# A Nanobody Against an MmcQ/YjbR Family Protein

A phenylalanine on a loop marks this site on an MmcQ/YjbR family DNA-binding protein from Actinomycetota. Nearby lie strands bearing methionine, tryptophan and lysines, and another loop carrying histidine. All structures and binding outcomes here are predictions from modeled complexes, not measurements.

Target: MRARELRALCLEFNAAVEEFPFGPETSVFKVLGKMFALSALDGTPLTVNLKCDPDDAIRLREEHPAIAPGYHMNKRHWNTVTVGELPDRMVRELVEDSYDLVVAGLPRAERLRLDRG

Starting nanobody: EVQLVESGGGLVQTGGSLRLSCTASGSLSDFYLMGWYRQVPGTQYELVAGIDSGLGAKYEDSVKGRFTISRDNAKNTLYLQMNSLKPEDTGMYYCAGLNMVRASISWGQGTQVTVSS

A model of the two together, with the target as the first chain:
């Protein structure tokens, strides 16, 4: 999966937006004010930082060298994924899981707005 | 709720110096990317300087060599040392950061910097 495809994937989710709070080098993908993915899309290798359930994060890191503890961030809840070292299907699942985790943590009223549209 | 509170703004002559401080009510180590923004009323926010949790710093071209961003996690404080100030540096300065535990962006209320001729 290349940077353009990763960006498009992150933006496929309902109410997903891309922001650049710290300049164009770092894309921050958010749903209703909460971050679910961060990437330096011009980076080599291409990586994405994704939220992950802490127990799943441990298992994924043991099974996949491409999945590491979040670089310079909360390691319990964030993984750094080297995108080119995984099947595209797996990257899609990891991004979706991150989005779903963030949505599950939203206040109930905000979750209901996503269901309506 | 983690709050960011700025201080150290004021009136200074051209060529002078100011040091801005931004103190977090919680742990600064929860923040991955932090930075200082500035705004002239009626304009967009501009990222002036950013710093990551690994202490990598970046600067807007117009402030390189004059401004230094630093981060002291032990004191829960982000700093901006501003030297060789110019009238075009006049603006409201805001501290901001990516809180990875909350998956959100925190903003301070701002501190005014005015550089007189």
């Amino acid at each position: 999966m290349r940077a353009r495809e990763l960006r498009a994937l992150c933006l496929e989710f309902n109410a997903a937006v891309e922001e650049f709070p710290f300049g164009p080098e770092t894309s921050v993908f958010k749903v209703l004010g909460k971050m679910f993915a961060l990437s330096a899309l011009d980076g080599t290798p291409l990586t994405v930082n994704l939220k992950c359930d802490p127990d799943d994060a441990i298992r994924l890191r043991e099974e996949h060298p491409a999945i590491a503890p979040g670089y310079h961030m909360n390691k319990r809840h964030w993984n750094t994924v080297t995108v080119g070292e995984l099947p595209d299907r797996m990257v899609r699942e990891l991004v979706e899981d991150s989005y779903d985790l963030v949505v599950a943590g939203l206040p109930r009223a905000e979750r209901l707005r996503l269901d309506r549209g | 709720e983690v709050q960011l509170v700025e201080s150290g703004g004021g009136l200074v002559q051209t060529g002078g110096s100011l040091r801005l401080s931004c103190t977090a009510s919680g742990s600064l180590s929860d923040f991955y990317l932090m930075g200082w923004y500035r705004q002239v009323p009626g304009t967009q926010y501009e990222l002036v300087a950013g710093i990551d949790s690994g202490l990598g710093a970046k600067y807007e071209d117009s402030v390189k060599g004059r401004f230094t961003i630093s981060r002291d996690n032990a004191k829960n404080t982000l700093y901006l040392q501003m030297n060789s100030l110019k009238p075009e540096d006049t603006g409201m300065y805001y501290c901001a950061g990516l809180n990875m535990v909350r998956a959100s962006i925190s903003w301070g209320q701002g501190t005014q910097v005015t550089v007189s001729s």

Numbering is sequential along each chain, with no antibody scheme. Mutations always belong to the binder, and target residues are identified as such. Each step modifies the best design so far, called the reference, and is compared with it.

## Step 1: L33V/R102M

L33 in CDR1 packs on target F22 and T26, while R102 in CDR3 hydrogen-bonds through its backbone to target K34, despite their like charges. Our model suggests that L33V/R102M hinders recognition. No reliable pose emerges; valine may be too short, but the mutations cannot be separated.

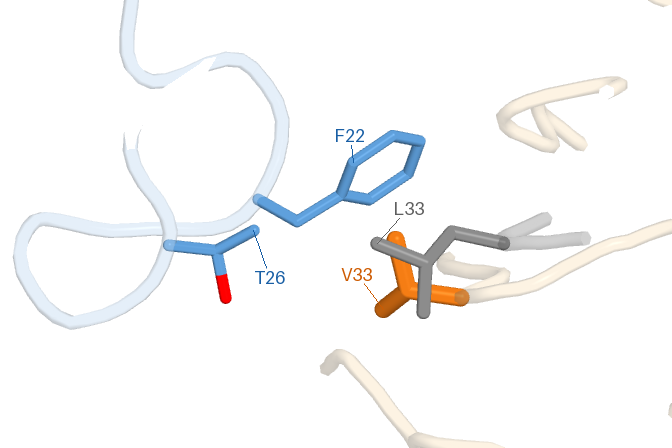
L33V near target F22 and T26, with the old side chain gray, the new one orange and target residues blue. The close-ups each come from a single predicted structure, whose polar contacts are dashed; the text follows the consensus of the predictions, so the two can differ.

## Step 2: S53L/K58G/G97S

In CDR2, S53 hydrogen-bonds to the target's H72 backbone, and K58 to its F22 backbone while pairing with its E25. G97 in CDR3 grazes target F22. With these mutations, affinity will probably decrease. The pose is uncertain, but glycine cannot supply the salt bridge, one plausible cost.

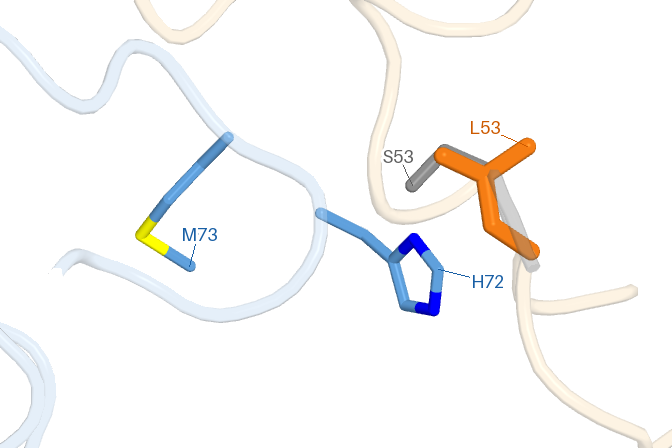
S53L beside target H72 and M73.

## Step 3: L98V/M100R/S104T

Within CDR3, L98 packs on target F22 and M35, M100 lies among target M35, L38, M73 and W78, and S104 skims the strand nearby. If these mutations go ahead, the reference is predicted to bind far better. The variant's placement is unresolved; arginine may bring an unpartnered charge into a hydrophobic pocket.

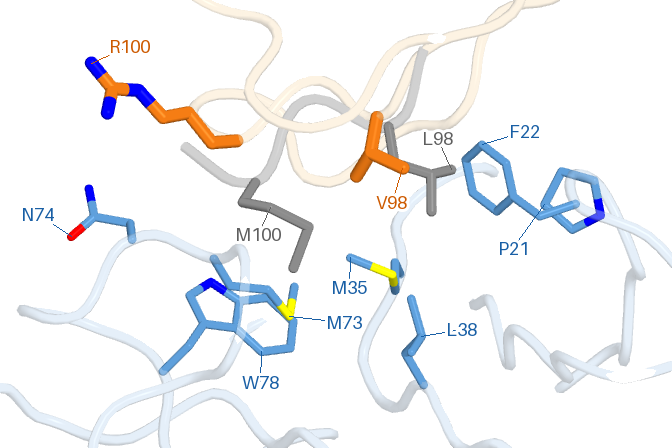
M100R and L98V among target F22, M35, L38, M73 and W78.

## Step 4: S29D/N99D

S29 in CDR1 has no steady contact, and N99 in CDR3 only brushes target M35. Our model suggests that S29D/N99D enhances recognition, making this the reference. D29 now grazes target H72, M73 and N74, and D99 still brushes target M35. Such faint contacts explain little, though negative charge may suit a lysine-bearing site.

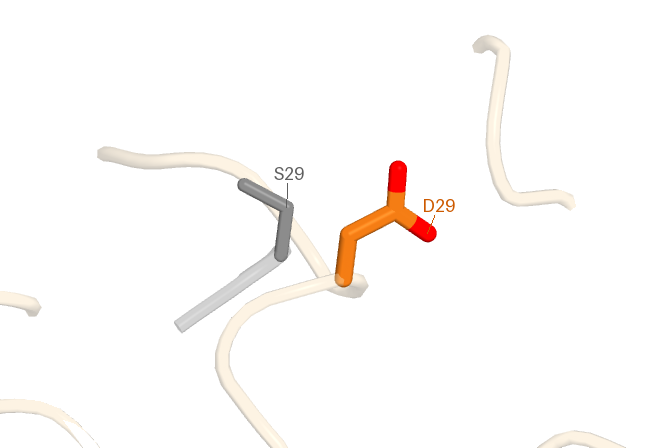
S29D, with no target residue close enough to be drawn.

## Step 5: Y32D/G35S/A103T

In CDR1, Y32 packs on target M73 and G35 grazes target F22. A103 in CDR3 rests on target M35, and their backbones hydrogen-bond. With these mutations, affinity will probably fall sharply. No dependable pose results. Lost aromatic packing and a branch beside the backbone bond are both possible causes.

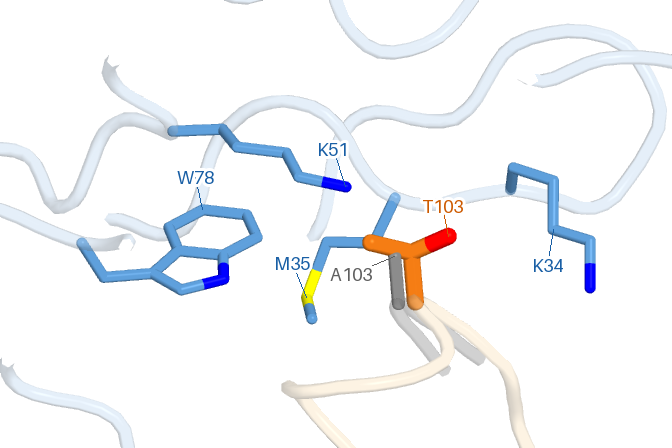
A103T near target K34, M35, K51 and W78.

## Step 6: S53A/S104D

S53 packs on target H72, while S104 lightly touches target G33, K34 and M35. If S53A/S104D goes ahead, the reference is expected to be outperformed, so the variant replaces it. D104 forms salt bridges with target K30 and K34, A53 packs on target Y71 and H72, and A103 gains target K34. Charge pairing is the likeliest benefit, although neither mutation is isolated.

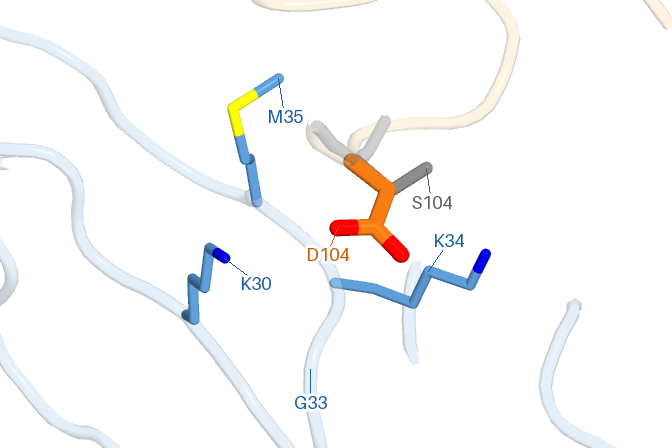
S104D beside target K30, G33, K34 and M35.

## Step 7: D29A/D104E

In the current reference, D29 shares a backbone hydrogen bond with target M73, and D104 pairs with target K30 and K34. Our model suggests that D29A/D104E weakens recognition. A29 has no steady contact, E104 pairs only with target K34, and A103 loses that lysine. The longer acid may fit less well, or the released CDR1 contact may matter.

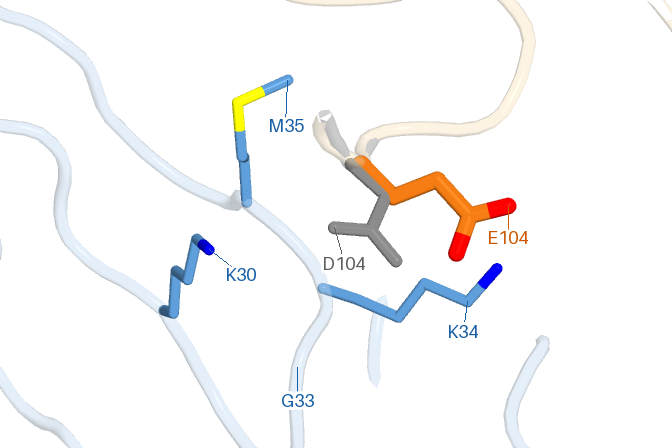
D104E near target K30 and K34.

## Step 8: L33W/G97S

L33 lies against target F22 and T26, and G97 only just reaches the same phenylalanine. With L33W/G97S, affinity will probably drop steeply. The complex cannot be modeled with confidence; a rigid indole, an added serine side chain or both may crowd this loop.

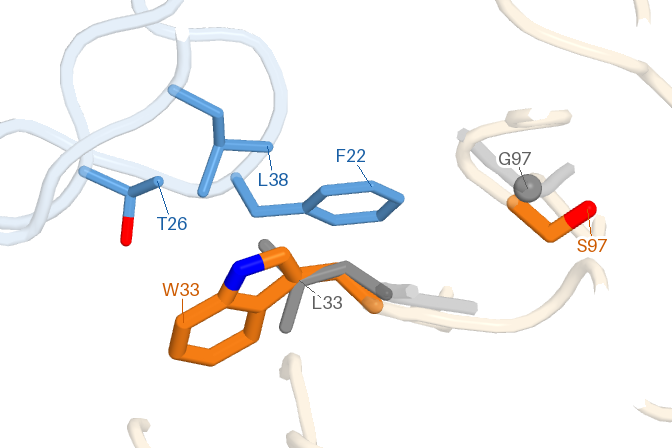
L33W and G97S near target F22, T26 and L38.

## Step 9: A103I

A103 packs on target K34 and M35 and bonds to the latter's backbone. If A103I goes ahead, the reference is predicted to be much the better binder. No trustworthy pose is found. Isoleucine branches at its β-carbon, like threonine in step 5, and bulk so near the main chain may obstruct backbone pairing.

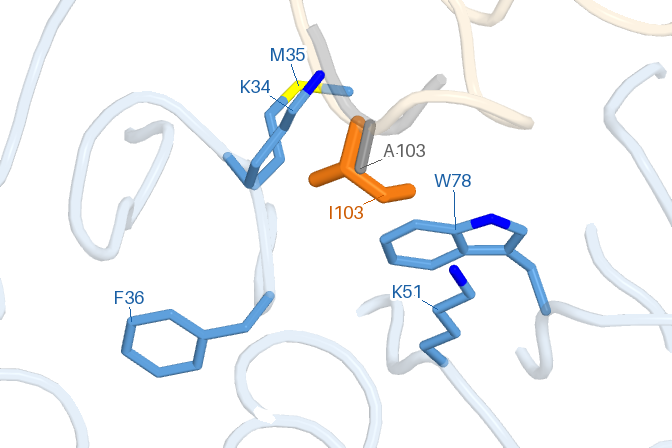
A103I laid onto the earlier design's pose, near target K34, M35, F36, K51 and W78.

## Step 10: F31Y/A103N

F31 in CDR1 grazes target H72, and A103 holds its place against target K34 and M35. Our model suggests that F31Y/A103N hinders recognition. Both positions keep their contacts, including the backbone bond, so these do not explain the loss. Partly burying a polar amide may be costly.

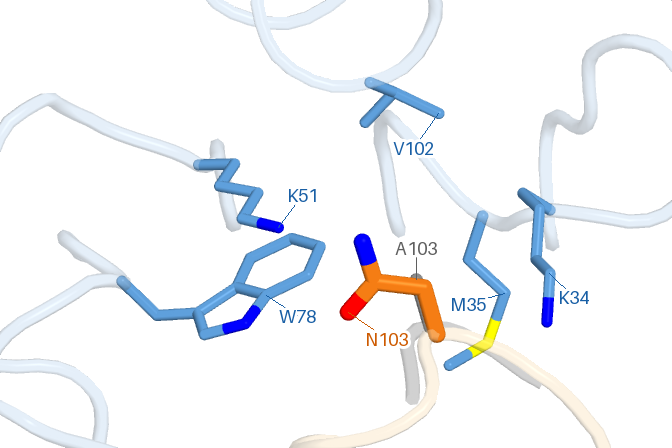
A103N among target K34, M35, K51, W78 and V102.

## Step 11: L33N/D104Y

L33 supplies nonpolar packing on target F22 and T26, and D104 a charge for target K30 and K34. With L33N/D104Y, affinity will probably decrease greatly. The binding mode is unclear, perhaps because hydrophobic packing and charge pairing are surrendered together.

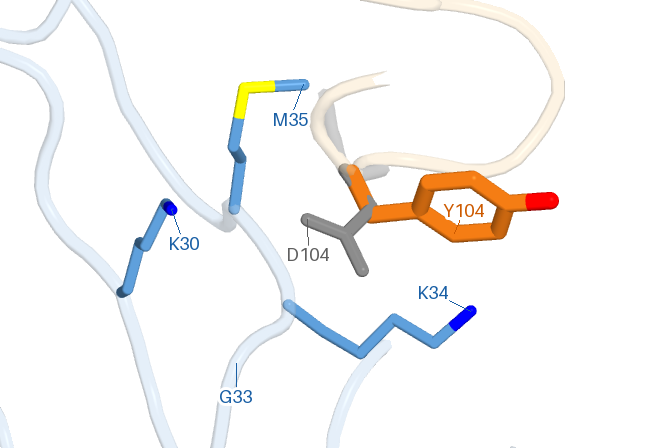
D104Y beside target K30, G33, K34 and M35.

## Step 12: G35S/A53Y

G35 sits at the edge of target F22, and A53 packs on target Y71 and H72. If G35S/A53Y goes ahead, the reference is expected to bind far better. S35 packs on target F22, Y53 keeps alanine's partners, and Y32, L98 and M100 gain packing. However, K58 loses its bond to the target F22 backbone and A103 leaves target K34, suggesting that added bulk shifts the interface unfavorably.

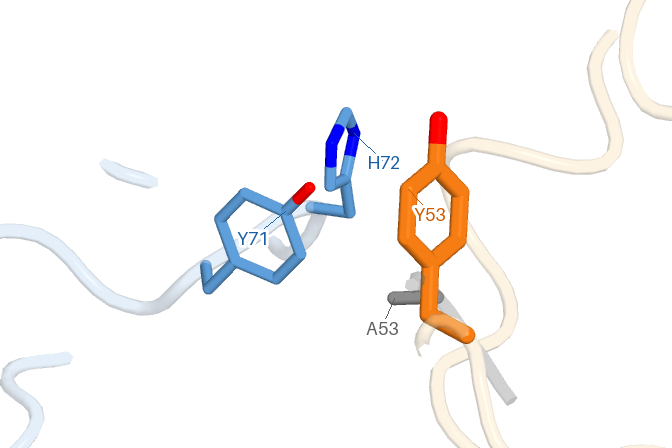
A53Y against target Y71 and H72.

## Step 13: A103L

The methyl group of A103 reaches target K34 and M35, beside the backbone bond. Our model suggests that A103L enhances recognition, and it becomes the reference. L103 preserves those contacts and extends to target K51, W78 and V102. Leucine branches one carbon farther out than isoleucine, which probably lets it fill nonpolar space without crowding the backbone.

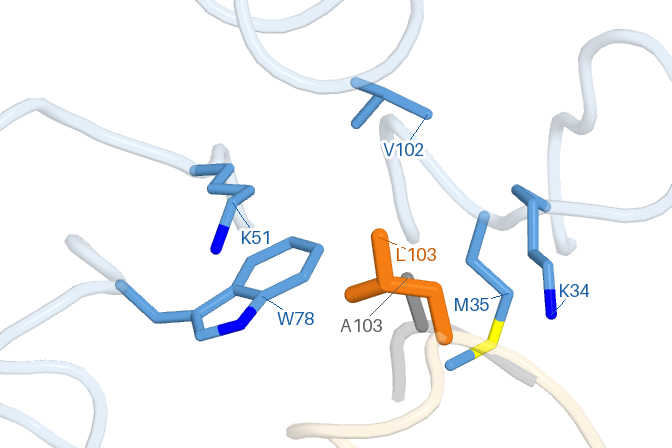
A103L among target K34, M35, K51, W78 and V102.

## Step 14: D30A/G35K

D30 in CDR1 brushes target H72 and N74, and G35 brushes target F22. With D30A/G35K, affinity will probably fall a long way. No convincing pose remains. Lysine may not fit where glycine sat, and both mutations make the binder more positive.

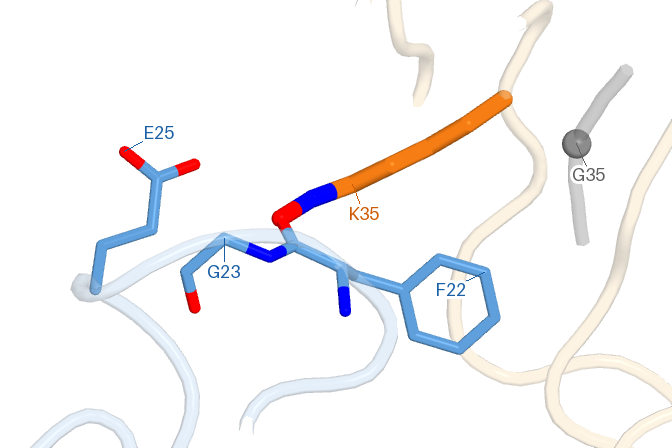
G35K near target F22, G23 and E25.

## Step 15: L98F

L98 packs on target F22 and M35. If L98F goes ahead, the reference is predicted to be by far the stronger binder. The model cannot place the variant reliably. Since both side chains are hydrophobic, the ring's size and shape are the likely problem.

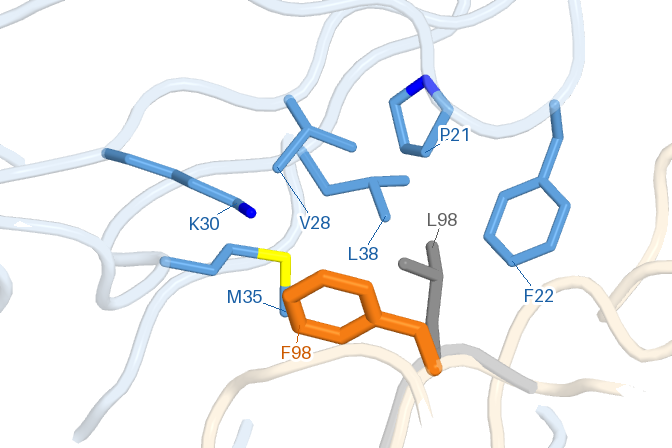
L98F among target P21, F22, V28, K30, M35 and L38.

## Step 16: D104Y/I105L

D104 now pairs with target K30, and its neighbor I105 packs on target P21. Our model suggests that D104Y/I105L impairs recognition. Y104 merely skims target G33, K34 and M35, and L103 loses its packing on that methionine. L105 adds target F22, apparently too little to offset these losses and the missing salt bridge.

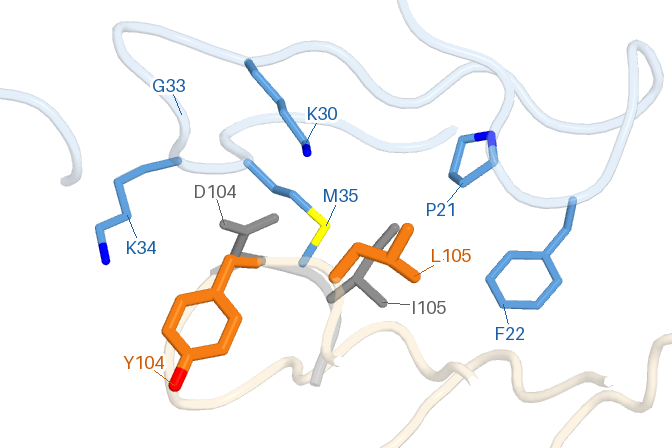
D104Y and I105L near target P21, F22, K30 and K34.

## Step 17: L33M/L55G/M100F

L33 touches target F22 and T26, and L55 in CDR2 has no steady partner. M100 packs on target L38, M73 and W78, hydrogen-bonding to the tryptophan through its backbone. With these mutations, affinity will probably increase, and the variant becomes the reference.

F100 loses that bond but adds target M35, M33 keeps only target F22, and G55 makes no steady contact. Elsewhere, Y32 gains target L38, D29 moves its backbone bond from target M73 to H72, and L103 leaves target K51. The ring may fill the pocket better, though it cannot take sole credit.

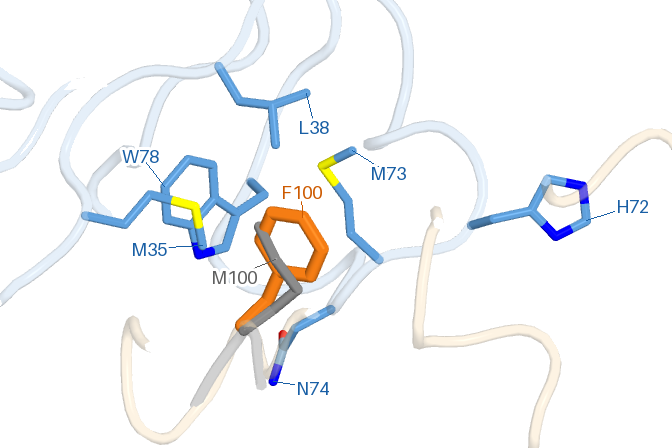
M100F among target M35, L38, M73 and W78.

## Step 18: K58G/L98F/V101S

K58 pairs with target E25, L98 packs on target F22, and V101 in CDR3 grazes target N74. If these mutations go ahead, the reference is expected to bind much better. G58 and S101 lack steady contacts, while F98 touches target F22, V28 and M35. As step 15 suggests, the ring probably fits poorly despite that reach, and the salt bridge is gone too.

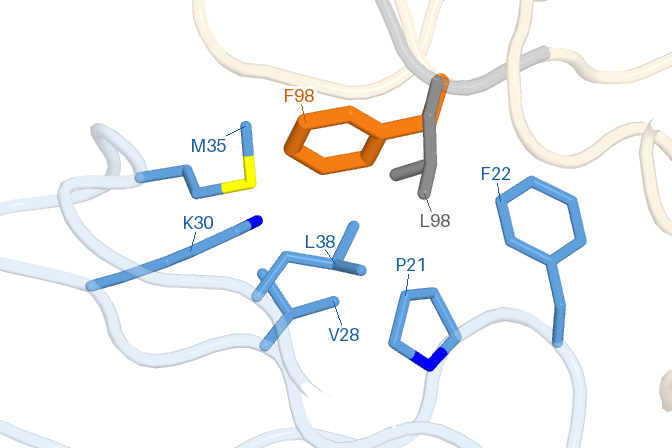
L98F near target F22, V28 and M35.

## What the target wants

The best design comes from step 17 and carries S29D/L33M/S53A/L55G/N99D/M100F/A103L/S104D. Its interface is modeled with confidence, and it is predicted to bind far better than the start.

Final nanobody: EVQLVESGGGLVQTGGSLRLSCTASGSLDDFYMMGWYRQVPGTQYELVAGIDAGGGAKYEDSVKGRFTISRDNAKNTLYLQMNSLKPEDTGMYYCAGLDFVRLDISWGQGTQVTVSS

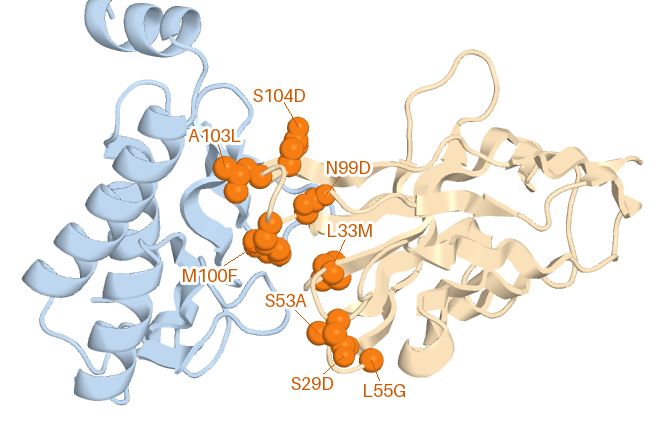
The final complex, with the target pale blue, the binder pale orange and side chains that differ from the start as orange spheres.

The predictions favor a hydrophobic center fitted by shape. Binder M33, L98 and framework L47 surround target F22, while I105 packs on target P21 and framework Y37 bonds to its backbone. F100 occupies the pocket of target M35, L38, M73 and W78, with aromatic Y32 alongside. Leucine at 103 reaches target W78 and V102 while keeping the backbone bond to target M35.

Around this center, the predictions favor aspartate at 104 for target K30, lysine at 58 for target E25, and D29 and a small residue at 53 beside target H72. The clearest mutations to avoid are phenylalanine at 98 and isoleucine at 103, each tested alone. Combined mutations also caution against charge at 100, polar residues at 103, replacing G35 or G97, and short, polar or very bulky side chains at 33.